The target is a STAS/SEC14 domain-containing protein from Hymenobacter. Its sequence is: MSASESAARSITYRPDLGLLIGRWFMNAPVATLQADYRALLAAAQEHHVGRWLLDVRRRDQLDPTLGQWTTGTFYPEASRQLAPLQLRIAVLCSPARLAVYADSARQQEYLNYGLAAERPYQLQLFGDEGQAMNWLNG

The site combines helical surface with neighbouring strands and a loop. The binder is a helical miniprotein of 68 residues, which starts as: SDFEEALEVFERLVEKYKNNPQKVKKAFIFFILLFGTGHLEKIARAAGMTVEEVKRAAEEVKEQMRRQ

A model of the two together, with the target as the first chain:
């Protein structure tokens, strides 16, 4: 088991589950989050794992810039670097995300782009950790 | 529970946007996407819909997600 943790977030490789788990415990600036995502990819490359659980339940403030970057730039790059592993990403959301997505056409646009079947990665949102885990392993 | 909290958020969104049916519809879509239809009766009450209306709307959401 390998882990990287700070007061703001943790990155844990679970070989018993075949998963990489990122959890954020608070909101952070976009630049900090981008560095966290790059650290996730580095851990994924080190451990050869393409099944990621991203727990964003405590990171409710979304900047559309992050959504655009993750779905349109970062995840495609991660997919390419992890090939031939299939990248599958489950995003575990809090109830507060309902309002964020309901209120923002830009967030809806970037989310719908990332959810599309033709992406080189698979992305799905969940409100329940067990369901997210089941999907990652299915 | 996260489902019960999500219902409370959804109820507030329905009240907040009661004069904007498109925003209420979007809130419902994201509710179904994230939290599913585990308690149809509660979802129907929160949305001001019948259980049958919720079932039909949830099937439409699932079809839209498959076509993306």
């Amino acid at each position: 088991m390998s882990a990287s943790e700070s007061a703001a977030r943790s990155i844990t490789y679970r070989p018993d589950l075949g998963l990489l788990i990122g959890r954020w415990f608070m909101n952070a600036p976009v630049a900090t989050l981008q560095a966290d995502y790059r650290a996730l990819l580095a851990a994924a490359q080190e451990h050869h794992v393409g099944r990621w659980l991203l727990d964003v339940r405590r990171r409710d403030q979304l900047d559309p810039t992050l959504g655009q970057w993750t779905t349109g730039t970062f995840y495609p790059e991660a997919s390419r670097q992890l090939a031939p592993l299939q990248l599958r990403i489950a995003v575990l959301c809090s109830p507060a995300r309902l309002a964020v997505y309901a209120d923002s056409a830009r967030q809806q646009e970037y989310l719908n782009y990332g959810l599309a079947a033709e992406r080189p990665y698979q992305l799905q949102l969940f409100g329940d950790e067990g369901q997210a885990m089941n999907w990652l392993n299915g | 529970s996260d489902f019960e909290e999500a219902l409370e958020v959804f109820e507030r969104l329905v009240e907040k946007y009661k004069n904007n049916p498109q925003k209420v519809k979007k809130a419902f879509i994201f509710f179904i996407l994230l939290f599913g239809t585990g308690h149809l009766e509660k979802i129907a009450r929160a949305a001001g819909m019948t259980v049958e209306e919720v079932k039909r709307a949830a099937e439409e959401v699932k079809e839209q997600m498959r076509r993306q």

In the starting complex, the binder's first helix runs along target P95, L98, A99 and D103. Its second helix covers target Y101, Q108 and L111 and reaches the strand residues C93, L125 and F126. Every structure and outcome here is computed, and none comes from a measurement. Each step makes one or two replacements in the incumbent, the best design so far, and is compared with it.

The first step pairs K26→E with L34→Q, both in helix 2, and greatly weakens predicted affinity. In the incumbent, K26 hydrogen-bonds to target Q108, while L34 nestles among target C93, L98, L125 and F126 and makes a backbone hydrogen bond with G127. The variant cannot be placed reliably on the target. Either the charge reversal or the polar amide in a hydrophobic patch could be responsible, and neither replacement is kept.

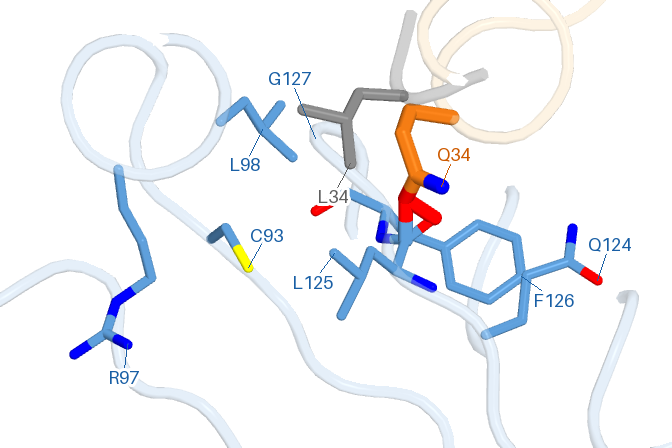
Binder L34→Q beside target C93, L98, L125, F126 and G127, with the old side chain gray, the new one orange and target residues blue. Dashes in these pictures mark polar contacts in a single prediction; the text goes by what most predictions agree on, which may be fewer bonds.

With D2→N, at the start of helix 1, the modelled complex seems about as tightly bound. The aspartate only grazes target R57, P95 and G127, whereas asparagine rests on P95 and hydrogen-bonds to the G127 backbone. Binder F35 meanwhile loses contact with target P95 and L98, which may offset the gain. The incumbent stays.

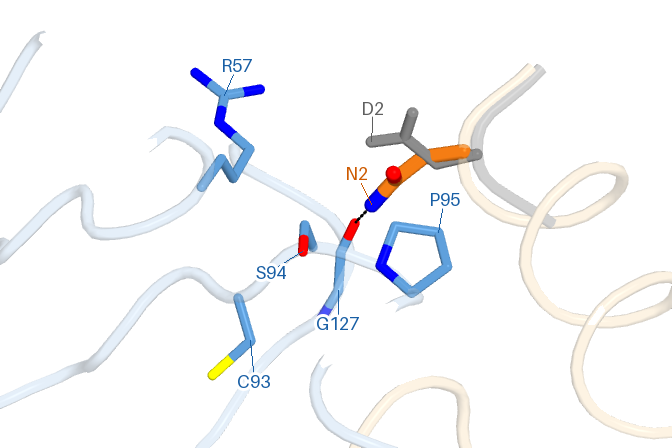
Binder D2→N with target R57, P95 and G127.

Should F35→Y be made in helix 2, recognition of the target is predicted to improve. Phenylalanine lies against target P95, L98 and G127, and tyrosine keeps only G127, so the contacts do not explain the gain. A hydroxyl may simply suit the polar surroundings of the target loop. Y35 is carried forward.

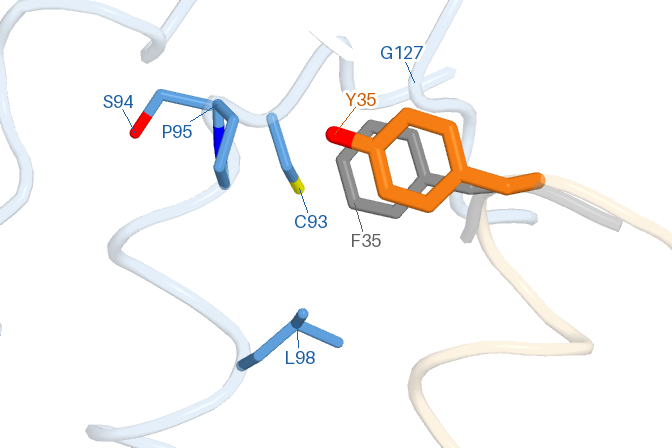
Binder F35→Y with target P95, L98 and G127.

Applied to the new incumbent, D2→S is computed to be roughly binding-neutral. Here D2 leans on target P95, and the shorter serine just brushes P95 and G127. That packing appears to matter little, and the incumbent is unchanged.

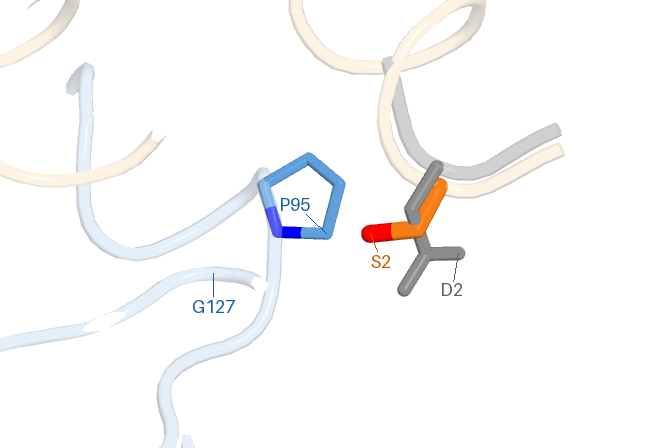
Binder D2→S with target P95 and G127.

The replacement A6→M, in helix 1, sharply weakens predicted affinity. Alanine sits directly against the ring of target P95, and with methionine no dependable binding arrangement emerges. The likely reason is that the helix approaches too closely here to admit a long side chain. A6 stays.

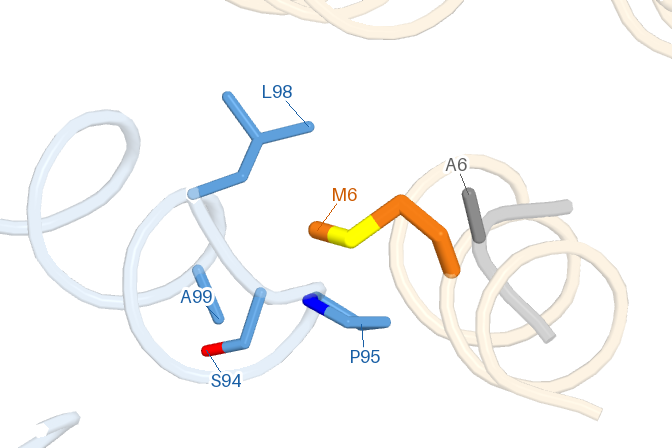
Binder A6→M with target S94, P95, L98 and A99.

With L13→D, further along helix 1, the modelled complex seems far more loosely bound. Leucine covers target L98 and A99, while the aspartate variant finds no convincing position on the target. Burying a carboxylate against nonpolar residues is costly, and nearby target D103 may repel it as well. L13 is retained.

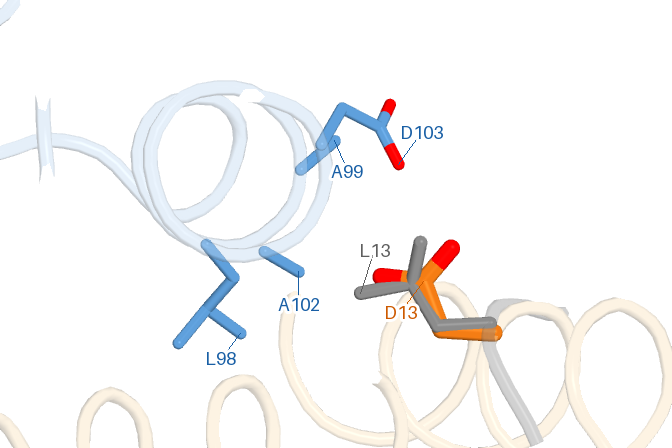
Binder L13→D, laid onto the earlier design's pose, with target L98, A99, A102 and D103.

Should K26→P be made, recognition is expected to deteriorate. Proline still touches target Q108 but cannot supply lysine's hydrogen bond, and binder L34 loses its contact with target L98. Proline also lacks the backbone NH that a helix relies on, so it may distort helix 2. The replacement is dropped.

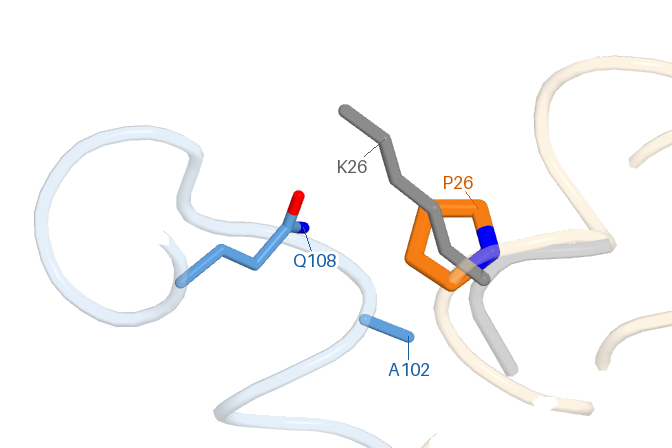
Binder K26→P with target A102 and Q108.

Applied together to the incumbent, D2→S and F28→I favor predicted binding. S2 exchanges the aspartate's packing on target P95 for a hydrogen bond to the G127 backbone, and binder F30 gains contact with target A102. Position 28, in helix 2, has no lasting contact with the target before or after. Since D2→S alone is neutral, F28→I seems to contribute, by itself or jointly with the serine, perhaps by changing how the binder's helices settle. Both enter the incumbent.

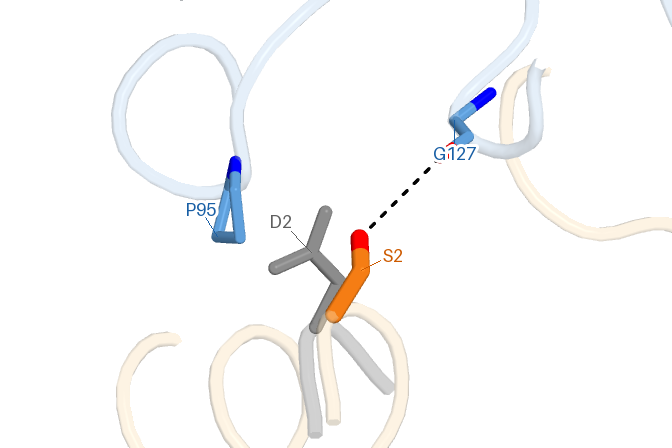
Binder D2→S, one of the paired replacements, with target P95 and G127.

The replacement K26→Q leaves predicted affinity about as it is. Glutamine stays against target Q108 without the hydrogen bond, and binder L13 picks up target A102. That bond thus looks dispensable, which suggests that proline's cost at this position comes mainly from its effect on the helix. The incumbent keeps K26.

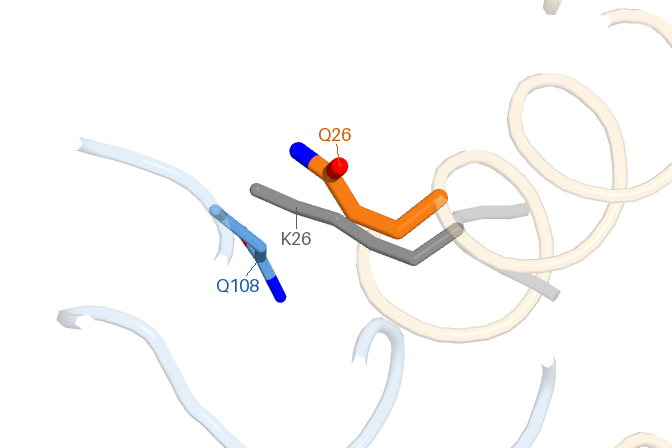
Binder K26→Q with target Q108.

With K16→H, late in helix 1, the complex seems much more loosely bound in the prediction. Lysine forms a salt bridge with target D103. Histidine, shorter and mostly uncharged, holds no stable contact with the target, and binder F30 also parts from target A102. Loss of the charge pair is the most plausible cause, and K16 stays.

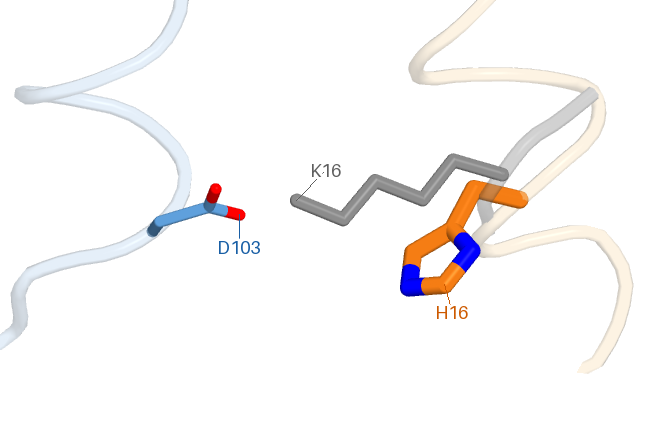
Binder K16→H with target D103.

Should E5→Y be made in helix 1, recognition is predicted to continue essentially unaltered. Either side chain lies on target P95. Binder Y17 gains target A102 and binder M65 gains target L115, but S2 loses its bond to target G127 and V9 its contact with target L98. These shifts may cancel, and the replacement is not adopted.

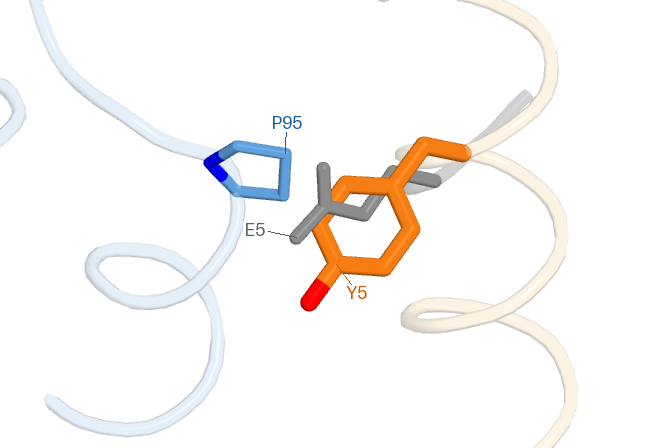
Binder E5→Y with target P95.

Applied to helix 2 of the incumbent, L33→S strongly disfavors computed binding. Leucine spans target L115 and L125, whereas serine scarcely reaches L125. A small polar side chain probably leaves this hydrophobic surface between helix and strand uncovered. L33 remains.

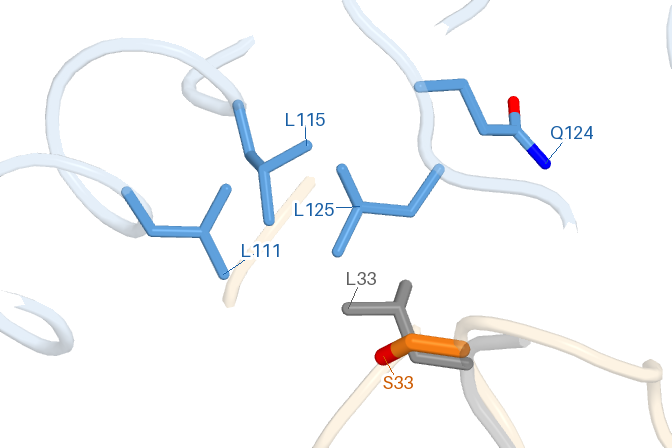
Binder L33→S with target L111, L115, Q124 and L125.

The replacement L34→N greatly weakens predicted affinity and is discarded. Leucine fills the patch formed by target C93, L98, L125 and F126, with its backbone bonded to G127, and the asparagine variant has no trustworthy docked arrangement. A polar amide appears ill suited to this patch. By extension, L34→Q may be enough to account for the first step's result.

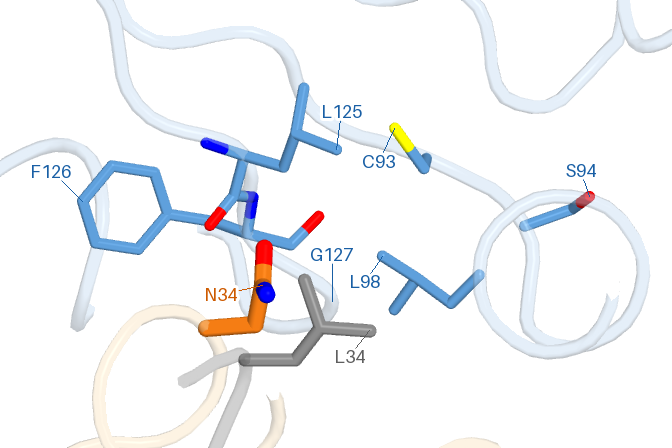
Binder L34→N with target C93, L98, L125, F126 and G127.

With F30→L and F31→I, neighbours in helix 2, the modelled complex seems more tightly bound. L30 keeps target Y101 and A102 but gives up Q108 and L111, and I31 meets target L98 as the phenylalanine does. Binder L13 gains target A102, while K26 loses its hydrogen bond to target Q108. Smaller aliphatic side chains may let both helices seat more comfortably, although the two effects cannot be separated. Both replacements are carried forward.

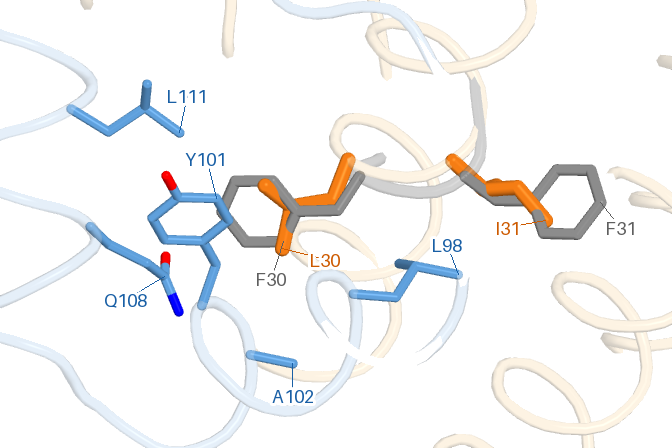
Binder F30→L and F31→I with target L98, Y101, A102, Q108 and L111.

Should I29→Y be made, also in helix 2, recognition is expected to improve. Isoleucine has no persistent contact with the target, and tyrosine only skims target L115. Elsewhere, binder V9 gains target A99 and K26 recovers its hydrogen bond to target Q108. The benefit may therefore be indirect, arising from a small shift in how the binder sits. Y29 joins the incumbent.

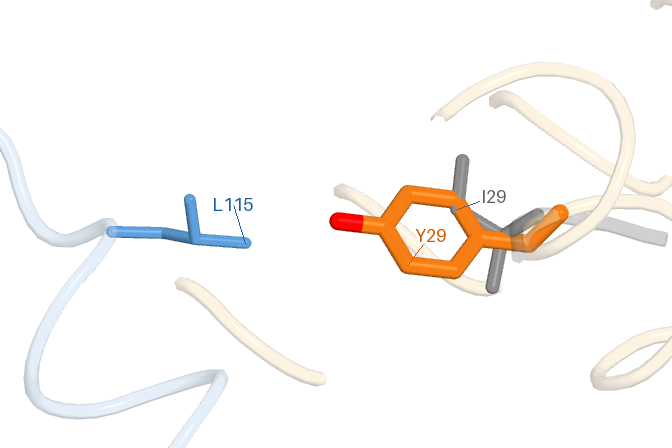
Binder I29→Y with target L115.

Applied to this incumbent, the reversal Y35→F is about binding-neutral in the prediction. Both rings rest on target G127. The hydroxyl's earlier advantage apparently depends on the rest of the interface, which has since changed. Y35 stays.

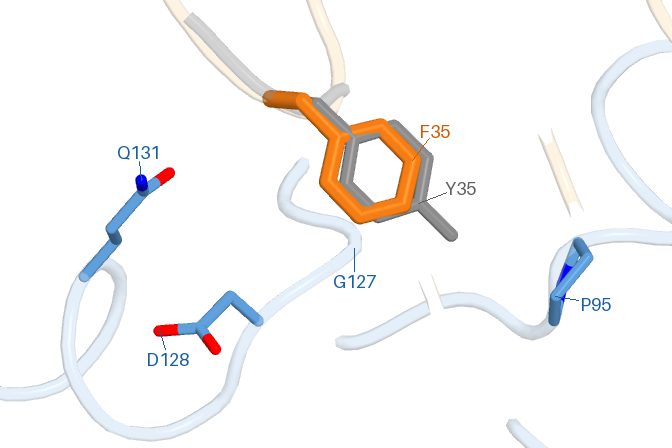
Binder Y35→F with target P95, G127, D128 and Q131.

The replacement L33→P severely weakens predicted affinity. In the incumbent, leucine presses on target L115. Proline makes only glancing contact with target Q124, L125 and F126, and binder K26 loses its bond to target Q108. As with serine, lost hydrophobic coverage is a likely cause, here perhaps compounded by a disturbed helix. L33 is kept.

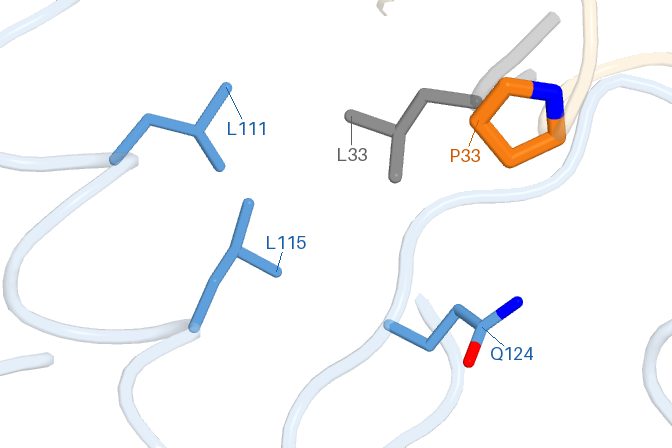
Binder L33→P with target L111, L115 and Q124.

The best design overall carries D2→S, F28→I, I29→Y, F30→L, F31→I and F35→Y. It ranks far above the start in predicted binding, and its interface is modelled with confidence. Its sequence is: SSFEEALEVFERLVEKYKNNPQKVKKAIYLIILLYGTGHLEKIARAAGMTVEEVKRAAEEVKEQMRRQ

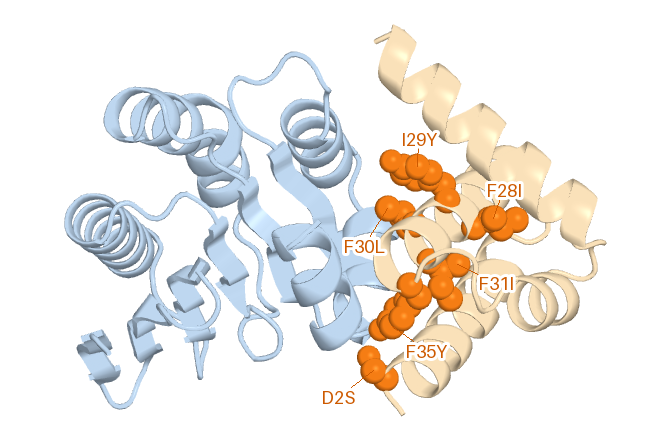
The whole final complex, with the target pale blue, the binder pale orange and the side chains that differ from the start as orange spheres.

Against this target, the predictions favor two helices that present a hydrophobic face with polar contacts at its edge. On binder helix 1, that means a small residue at position 6 against target P95, a leucine at 13 over target L98, A99 and A102, and a long, positively charged side chain at 16 to pair with target D103. On helix 2, it means a leucine at 33 against target L115 and another at 34 among target C93, L98, L125 and F126, with its backbone bonded to G127.

Around that core, the predictions prefer leucine and isoleucine at binder positions 30 and 31, as a pair, to two phenylalanines. They also favor tyrosine at 29 and the combination of S2 with I28, although 28 and 29 have little or no direct contact with the target. There is latitude at binder positions 2 and 5, position 26 accepts lysine or glutamine, and either phenylalanine or tyrosine serves at 35 in the final setting. The changes to avoid are bulk at 6, charged or polar side chains in place of the leucines at 13, 33 and 34, loss of the positive charge at 16, and proline within helix 2.